# Side-chain substitutions in a minibinder against a DUF1330 protein

The site on this DUF1330 domain-containing protein from Alphaproteobacteria posed a problem of mixed chemistry. Tyrosines and aliphatic side chains lay beside glutamates on a surface of helices, strands and a loop, so a binder had to cover nonpolar groups while accommodating charged ones. All structures and binding effects described here were predicted by a model, not observed in experiments.

Target sequence: MTQANELEDAALEEATQAIGEGPVVMVNLIRFRDTPNYAHDFAEVKPDSRSGYYEGYVGGFYAACEEVGVTPQLVYAGQRIHSLLAGPDDNWDDIVVVRYESFADLRAILDSDVYACRAKPHRFAVVADWRFIATRTR

Starting binder, 65 residues: MKLSDRALARLFMFRMQMLSAAGYSDDEAEDAARDFFDENHEDYSPEVREILERAIEEFREMRAQ

The binder's first helix made most of the contacts, assisted by the following loop and second helix. Each step altered the current lead, meaning the best design up to that point, and substitutions were carried forward only where stated.

Step 1. In the binder's first helix, Ala7 was changed to Phe and Phe14 to Met. Ala7 had grazed target Thr71, while Phe14 had rested against target Phe61, Pro72, Gln73, Leu74 and Val98. The variant ranked lower. The model could not place it reliably, leaving the role of each substitution unclear.

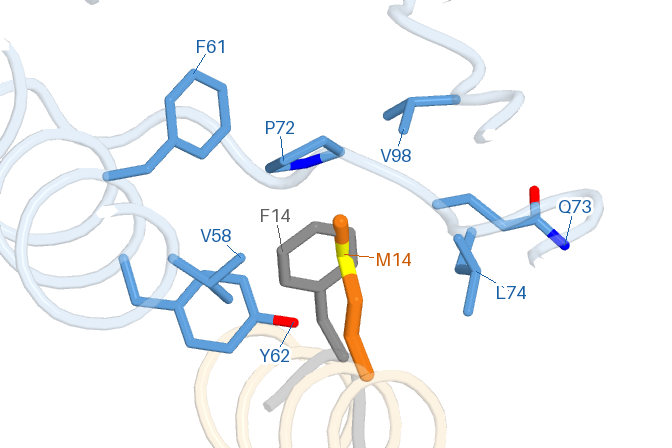
Binder Phe14 to Met near target Phe61, Pro72 and Leu74, with the old side chain gray, the new one orange and target residues blue. The close-ups each come from a single predicted structure, whose polar contacts are dashed; the description keeps to bonds found in a majority of the models.

Step 2. Binder Leu11 to Tyr was combined with Arg15 to Leu. Both first-helix residues had touched target Tyr62, and Leu11 also met target Cys65, Glu66 and Thr71. The design ranked worse and had no dependable binding geometry. Crowding by the larger tyrosine, or loss of a positive charge near an acidic surface, may have contributed.

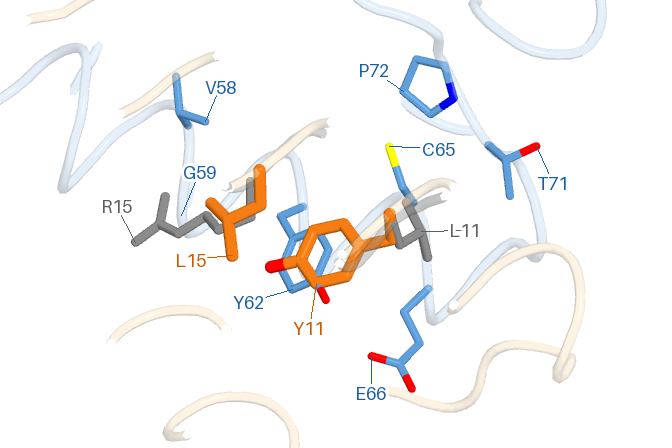
Binder Leu11 to Tyr and Arg15 to Leu, overlaid on the earlier design's pose beside target Tyr62, Cys65 and Glu66.

Step 3. His41 to Asp altered a position in the binder's second helix that had no lasting target contact. The variant ranked higher and became the current lead. Asp41 made no persistent contact either, so the interface did not explain the gain.

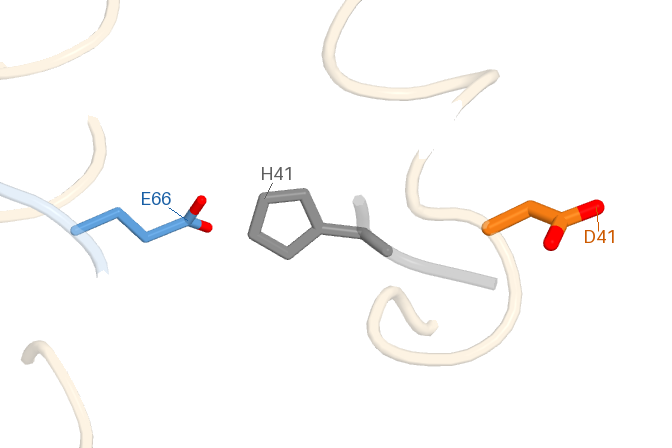
Binder His41 to Asp, shown with target Glu66.

Step 4. Binder Leu11 and Phe12 were each changed to Val. The leucine had lain against target Tyr62, Cys65 and Glu66, whereas the phenylalanine only brushed Tyr62. By the model, this design was less likely to bind. Its placement was uncertain, but valine is shorter and less suited to helices than either original residue, which may have mattered.

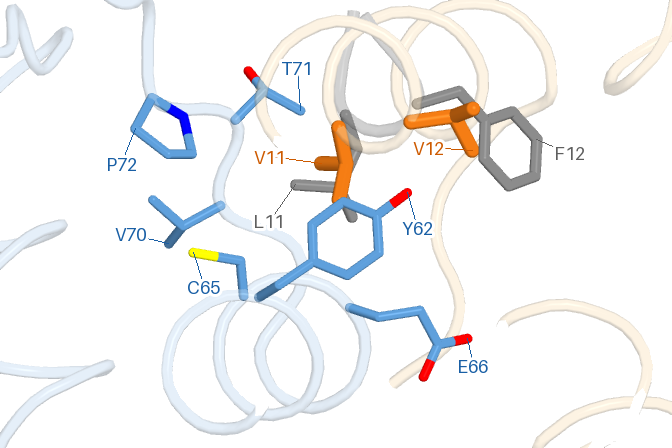
Binder Leu11 to Val and Phe12 to Val near target Tyr62, Cys65 and Glu66.

Step 5. Binder Leu11 to Ile accompanied Tyr24 to Trp. Leu11 had contacted target Tyr62, Cys65 and Glu66, and Tyr24, in the loop, had hydrogen-bonded to target Glu55. The variant ranked far lower, and no trustworthy complex emerged. Tryptophan's lack of a hydroxyl and isoleucine's different branching were both plausible causes.

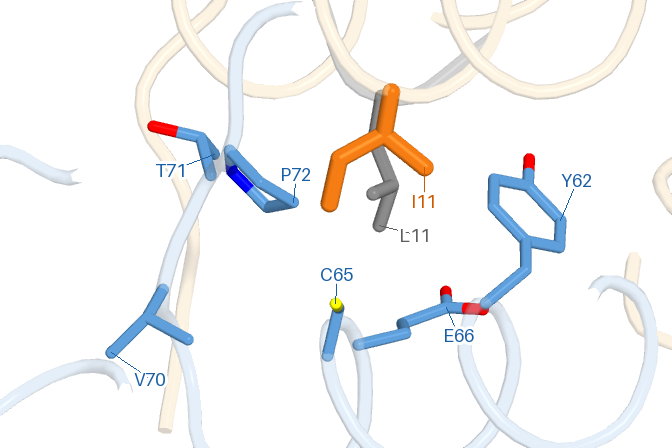
Binder Leu11 to Ile beside target Tyr62, Cys65 and Glu66.

Step 6. Binder Phe14 to Val was paired with Tyr24 to Leu. Phe14 had covered the patch around target Phe61, Leu74 and Val98, while Tyr24 had bonded to target Glu55. Predicted binding was much weaker, with no well-defined arrangement. The smaller aliphatic side chains may have given up both nonpolar coverage and a hydrogen bond.

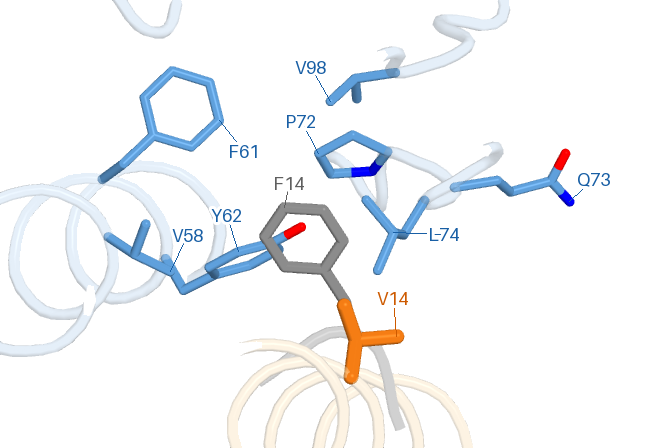
Binder Phe14 to Val near target Phe61, Leu74 and Val98.

Step 7. Binder Phe14 to Gln was made alone, replacing the ring that met target Phe61, Pro72, Gln73, Leu74 and Val98. The ranking was about the same, and the current lead was retained. Gln14 hydrogen-bonded to the backbone of target Pro72 and Leu74 and lay against Gln73 and Leu74, while binder Phe36 lost contact with target Glu66. The amide's new bonds apparently offset the lost packing.

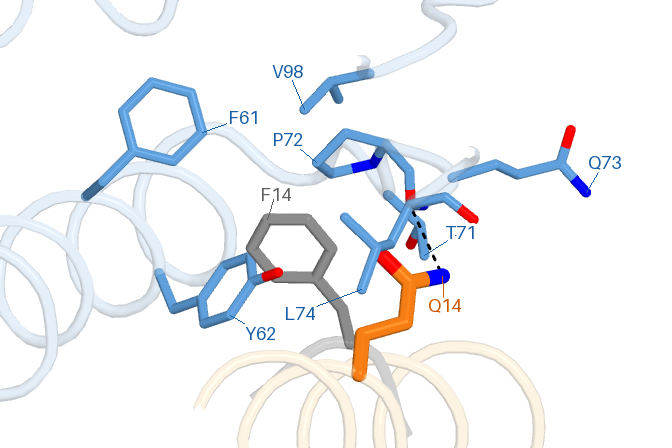
Binder Phe14 to Gln alongside target Pro72, Gln73 and Leu74.

Step 8. Binder Leu11 to Lys and Phe14 to Leu altered the residues facing target Tyr62 and Cys65, and target Phe61 and Leu74, respectively. The design ranked far worse and could not be positioned with confidence. Lysine may have put a charge in a largely nonpolar contact, and leucine offered neither phenylalanine's breadth nor glutamine's hydrogen bonds.

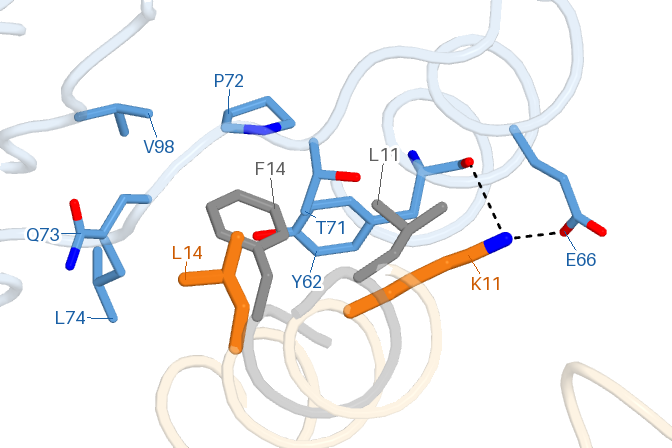
Binder Leu11 to Lys and Phe14 to Leu near target Tyr62, Glu66 and Leu74.

Step 9. Binder Ala21 to Lys came with Tyr44 to Ala. Ala21, late in the first helix, had lightly touched target Ala77, and the loop residue Tyr44 had hydrogen-bonded to target Glu66. The modelled interaction got weaker, and its geometry was unresolved. Either a lack of room for lysine or removal of the tyrosine's bond could have been responsible.

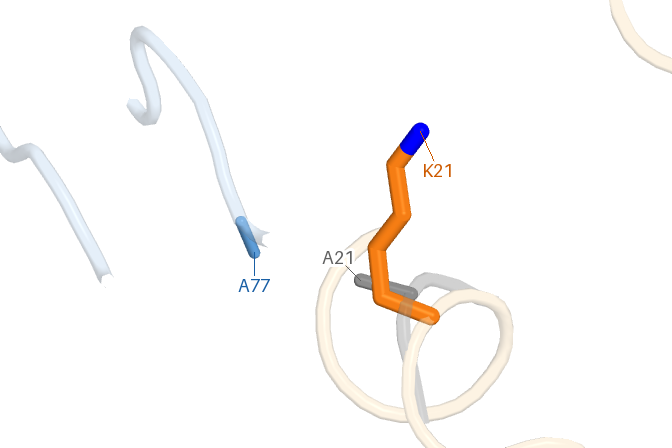
Binder Ala21 to Lys opposite target Ala77.

Step 10. Binder Gln17 was changed to Tyr and Tyr24 to Lys. Gln17, in the first helix, had skimmed target Leu74, while Tyr24 had leaned on and bonded to target Glu55. The variant ranked lower, without a reliable structure of the complex. Lysine could in principle pair with glutamate, but may have been a poor replacement for a rigid ring; the added bulk at position 17 was another possible cause.

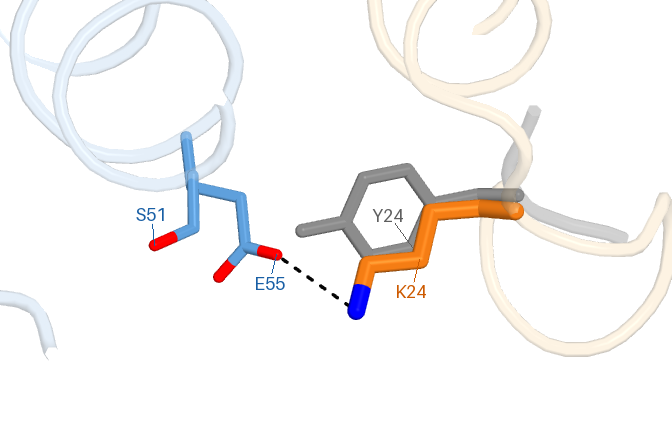
Binder Tyr24 to Lys near target Ser51 and Glu55.

Step 11. Binder Arg15 to Lys replaced a residue that hydrogen-bonded to the backbone of target Tyr54 and rested on target Tyr62. The design was predicted to bind more weakly, and its contacts could not be assigned. Because the charge was preserved, arginine's reach or its flat, hydrogen-bonding guanidinium group probably mattered.

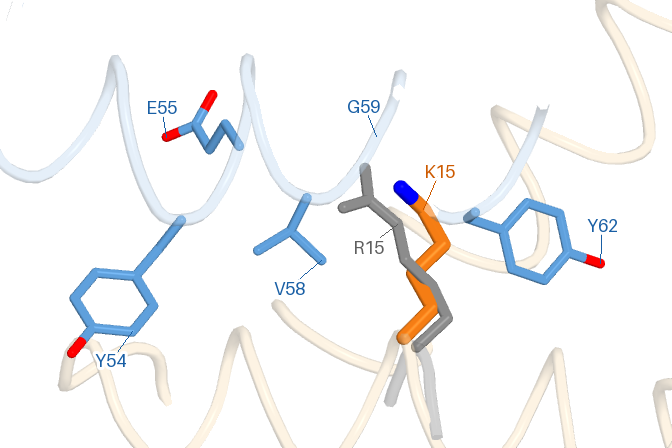
Binder Arg15 to Lys beside target Tyr54, Glu55 and Tyr62.

Step 12. Binder Leu11 to Val was combined with Ala22 to Gly. Leu11 had met target Tyr62, Cys65 and Glu66, and Ala22, near the end of the first helix, had sat against target Tyr54. The variant ranked worse and lacked a credible docked position. Valine at position 11 was shared with step 4, which cast suspicion on it without isolating it.

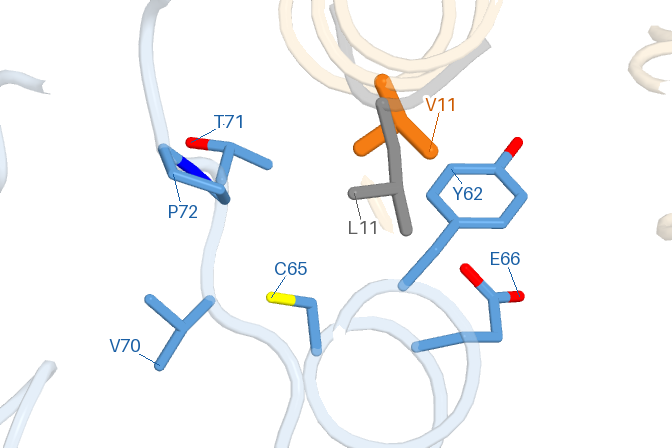
Binder Leu11 to Val facing target Tyr62, Cys65 and Glu66.

Step 13. Binder Leu19 to Phe accompanied Tyr24 to Thr. Leu19, in the first helix, had marginal contact with target Tyr54 and Glu55, and Tyr24 had bonded to that glutamate. By the model, the design was far less likely to bind. No firm placement was found; threonine's hydroxyl may have fallen short of the glutamate, or phenylalanine may have crowded it.

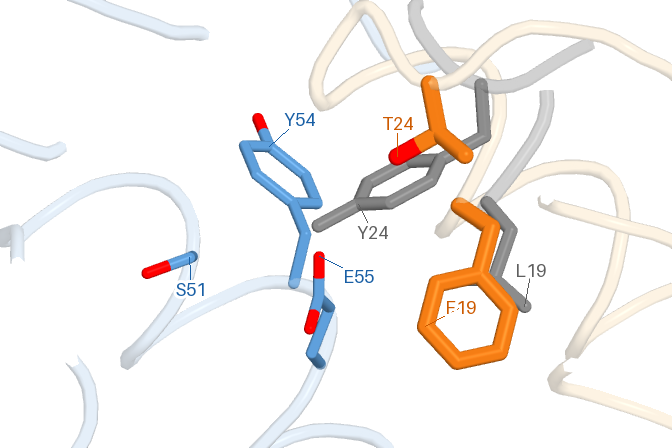
Binder Tyr24 to Thr and Leu19 to Phe near target Ser51, Tyr54 and Glu55.

Step 14. Binder Ala7 to Gln and Ala22 to Gly changed opposite ends of the first helix, where Ala7 had grazed target Thr71 and Ala22 had abutted target Tyr54. The variant ranked better, and both substitutions entered the current lead. Gln7 made fuller contact with target Thr71, Gly22 only brushed target Tyr54, and binder Leu19 settled against target Glu55. Longer reach at one end and less bulk at the other may have seated the helix better.

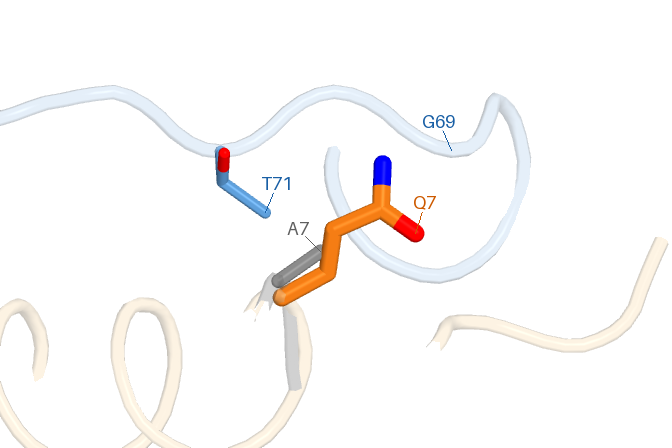
Binder Ala7 to Gln beside target Gly69 and Thr71.

Step 15. Binder Phe14 to Val was made alone, at a position then touching target Phe61, Pro72, Leu74 and Val98. The design ranked far lower, with no convincing bound arrangement. Valine was thus unfavorable even with binder Tyr24 intact, presumably because it could neither fill the space nor hydrogen-bond through its side chain.

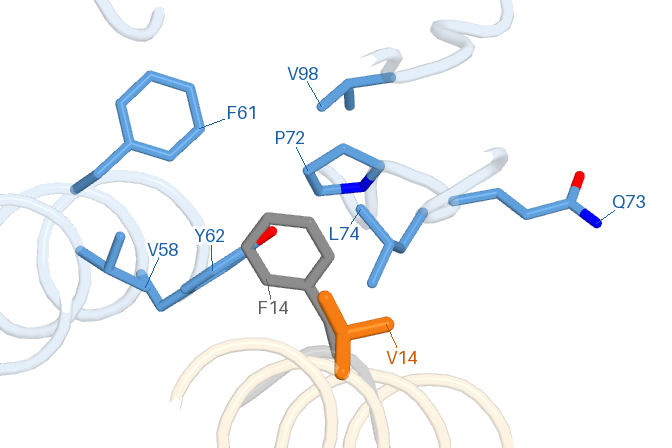
Binder Phe14 to Val among target Phe61, Pro72, Leu74 and Val98.

Step 16. Binder Leu8 to Phe was paired with Phe14 to Gln. Leu8, early in the first helix, had no stable target contact, while Phe14 had met target Phe61, Pro72, Leu74 and Val98. The variant was predicted to bind much more tightly and became the current lead. Phe8 reached target Glu66, and Gln14 bonded to the backbone of target Pro72 and Leu74 while touching Tyr62, Gln73 and Leu74. Binder Met18 gained contact with target Tyr62 and Ala77, and binder Ala21 with Ala77, although binder Arg10 left target Thr71. Since Gln14 alone had been neutral in step 7, the gain probably depended on Phe8 or on the combination with earlier changes.

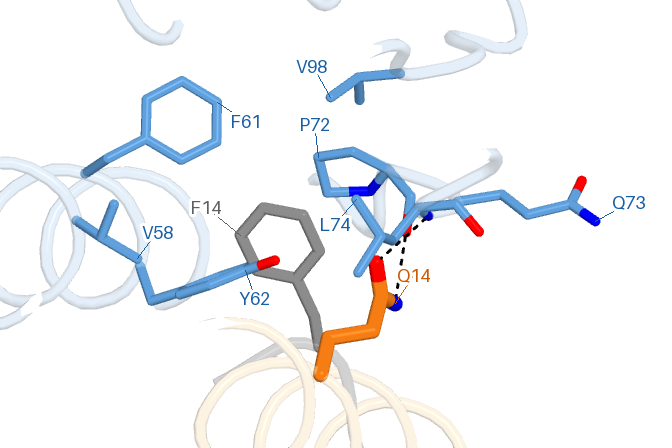
Binder Phe14 to Gln near target Tyr62, Pro72, Gln73 and Leu74.

Step 17. Binder Lys2 was changed to Arg and Arg15 to Tyr. Lys2, in the N-terminal loop, had touched target Glu67, while Arg15 had bonded to the backbone of target Tyr54 and Glu55 and lain across Gly59 and Tyr62. The design ranked far worse. Arg2 held no lasting contact, and Tyr15 lay along target Glu55, Val58, Gly59 and Tyr62 but kept only the Glu55 backbone bond. Binder Met18 lost target Ala77, and binder Phe36 exchanged target Glu66 for Ala63. The added packing at position 15 seemingly did not make up for these losses.

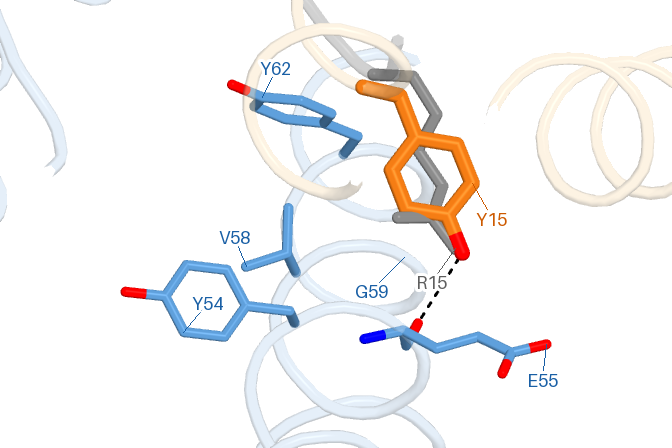
Binder Arg15 to Tyr beside target Tyr54, Glu55 and Tyr62.

Step 18. Binder Arg15 to Tyr was combined with Glu39 to Arg. Arg15 had bonded to the backbone of target Tyr54 and Glu55, and Glu39, in the second helix, had formed a salt bridge with target Arg118. The modelled interaction got much weaker. Tyr15 repeated its contacts from step 17, while Arg39 paired with target Glu44 but sat near the positive charge of target Arg118. Tyr15 was the common suspect in both steps, though repulsion may have contributed here.

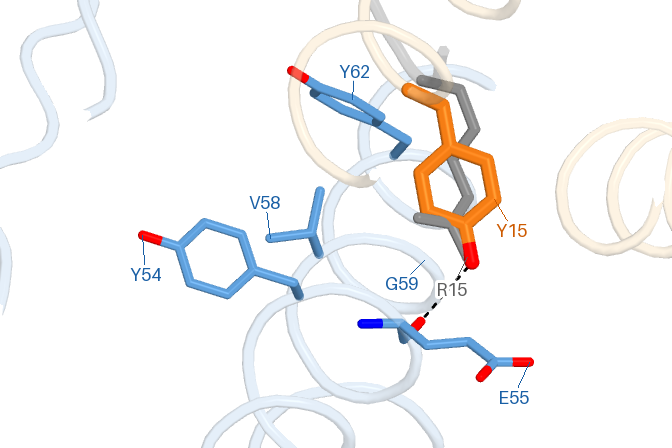
Binder Arg15 to Tyr near target Glu55, Val58, Gly59 and Tyr62.

Step 19. Binder Gly22 to Ala restored a methyl group where glycine had only skimmed target Tyr54. The variant ranked lower. Ala22 pressed against that tyrosine, but binder Leu11 lost target Tyr62 and Glu66, and binder Met18 lost Tyr62. This single change supported a contribution from glycine in step 14, and suggested that the methyl group shifted the helix away from more useful contacts.

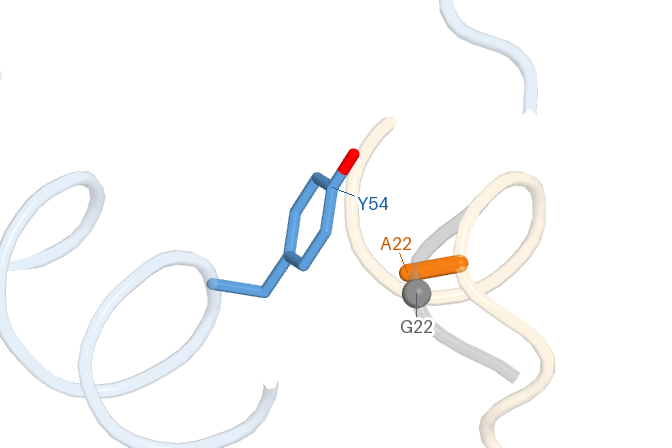
Binder Gly22 to Ala opposite target Tyr54.

The best design overall came from step 16 and carried Ala7 to Gln, Leu8 to Phe, Phe14 to Gln, Ala22 to Gly and His41 to Asp. It ranked far better than the starting binder, and its interface was predicted with confidence.

Final binder: MKLSDRQFARLFMQRMQMLSAGGYSDDEAEDAARDFFDENDEDYSPEVREILERAIEEFREMRAQ

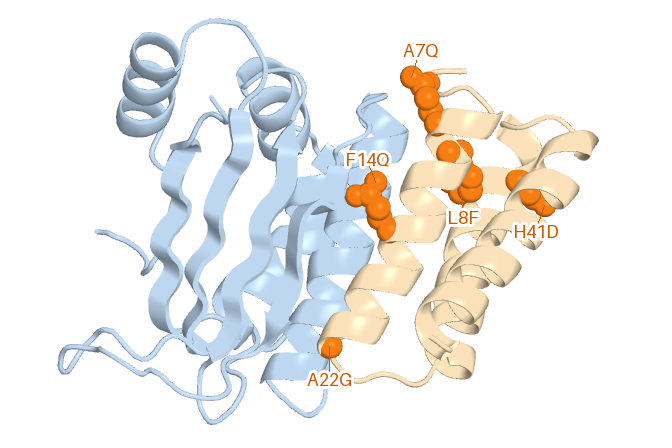
The whole final complex, with the target pale blue, the binder pale orange and side chains that differ from the start as orange spheres.

The predictions favored an interface carried by binder positions 11, 14, 15 and 18. Position 11 suited leucine against target Tyr62 and Cys65, although its replacements were never tested alone. Position 14 accepted either a broad phenylalanine ring or a glutamine bonded to the target backbone, the latter ranking best alongside Phe8. Position 15 favored arginine, which also bonded to the target backbone, and Met18, never varied, covered the nonpolar surface around target Tyr54, Val58 and Leu74.

Around this core, the predictions favored glycine at binder position 22 and, for no evident reason, aspartate at 41. The preferred design also had binder Gln7 against target Thr71, and paired binder Tyr24, Glu39 and Tyr44 with target Glu55, Arg118 and Glu66, respectively, though none of these contributions was isolated. The clearest binder residues to avoid were valine at 14, lysine at 15 and alanine at 22, while paired substitutions also argued against tyrosine at 15 and against replacing Leu11 or Tyr24.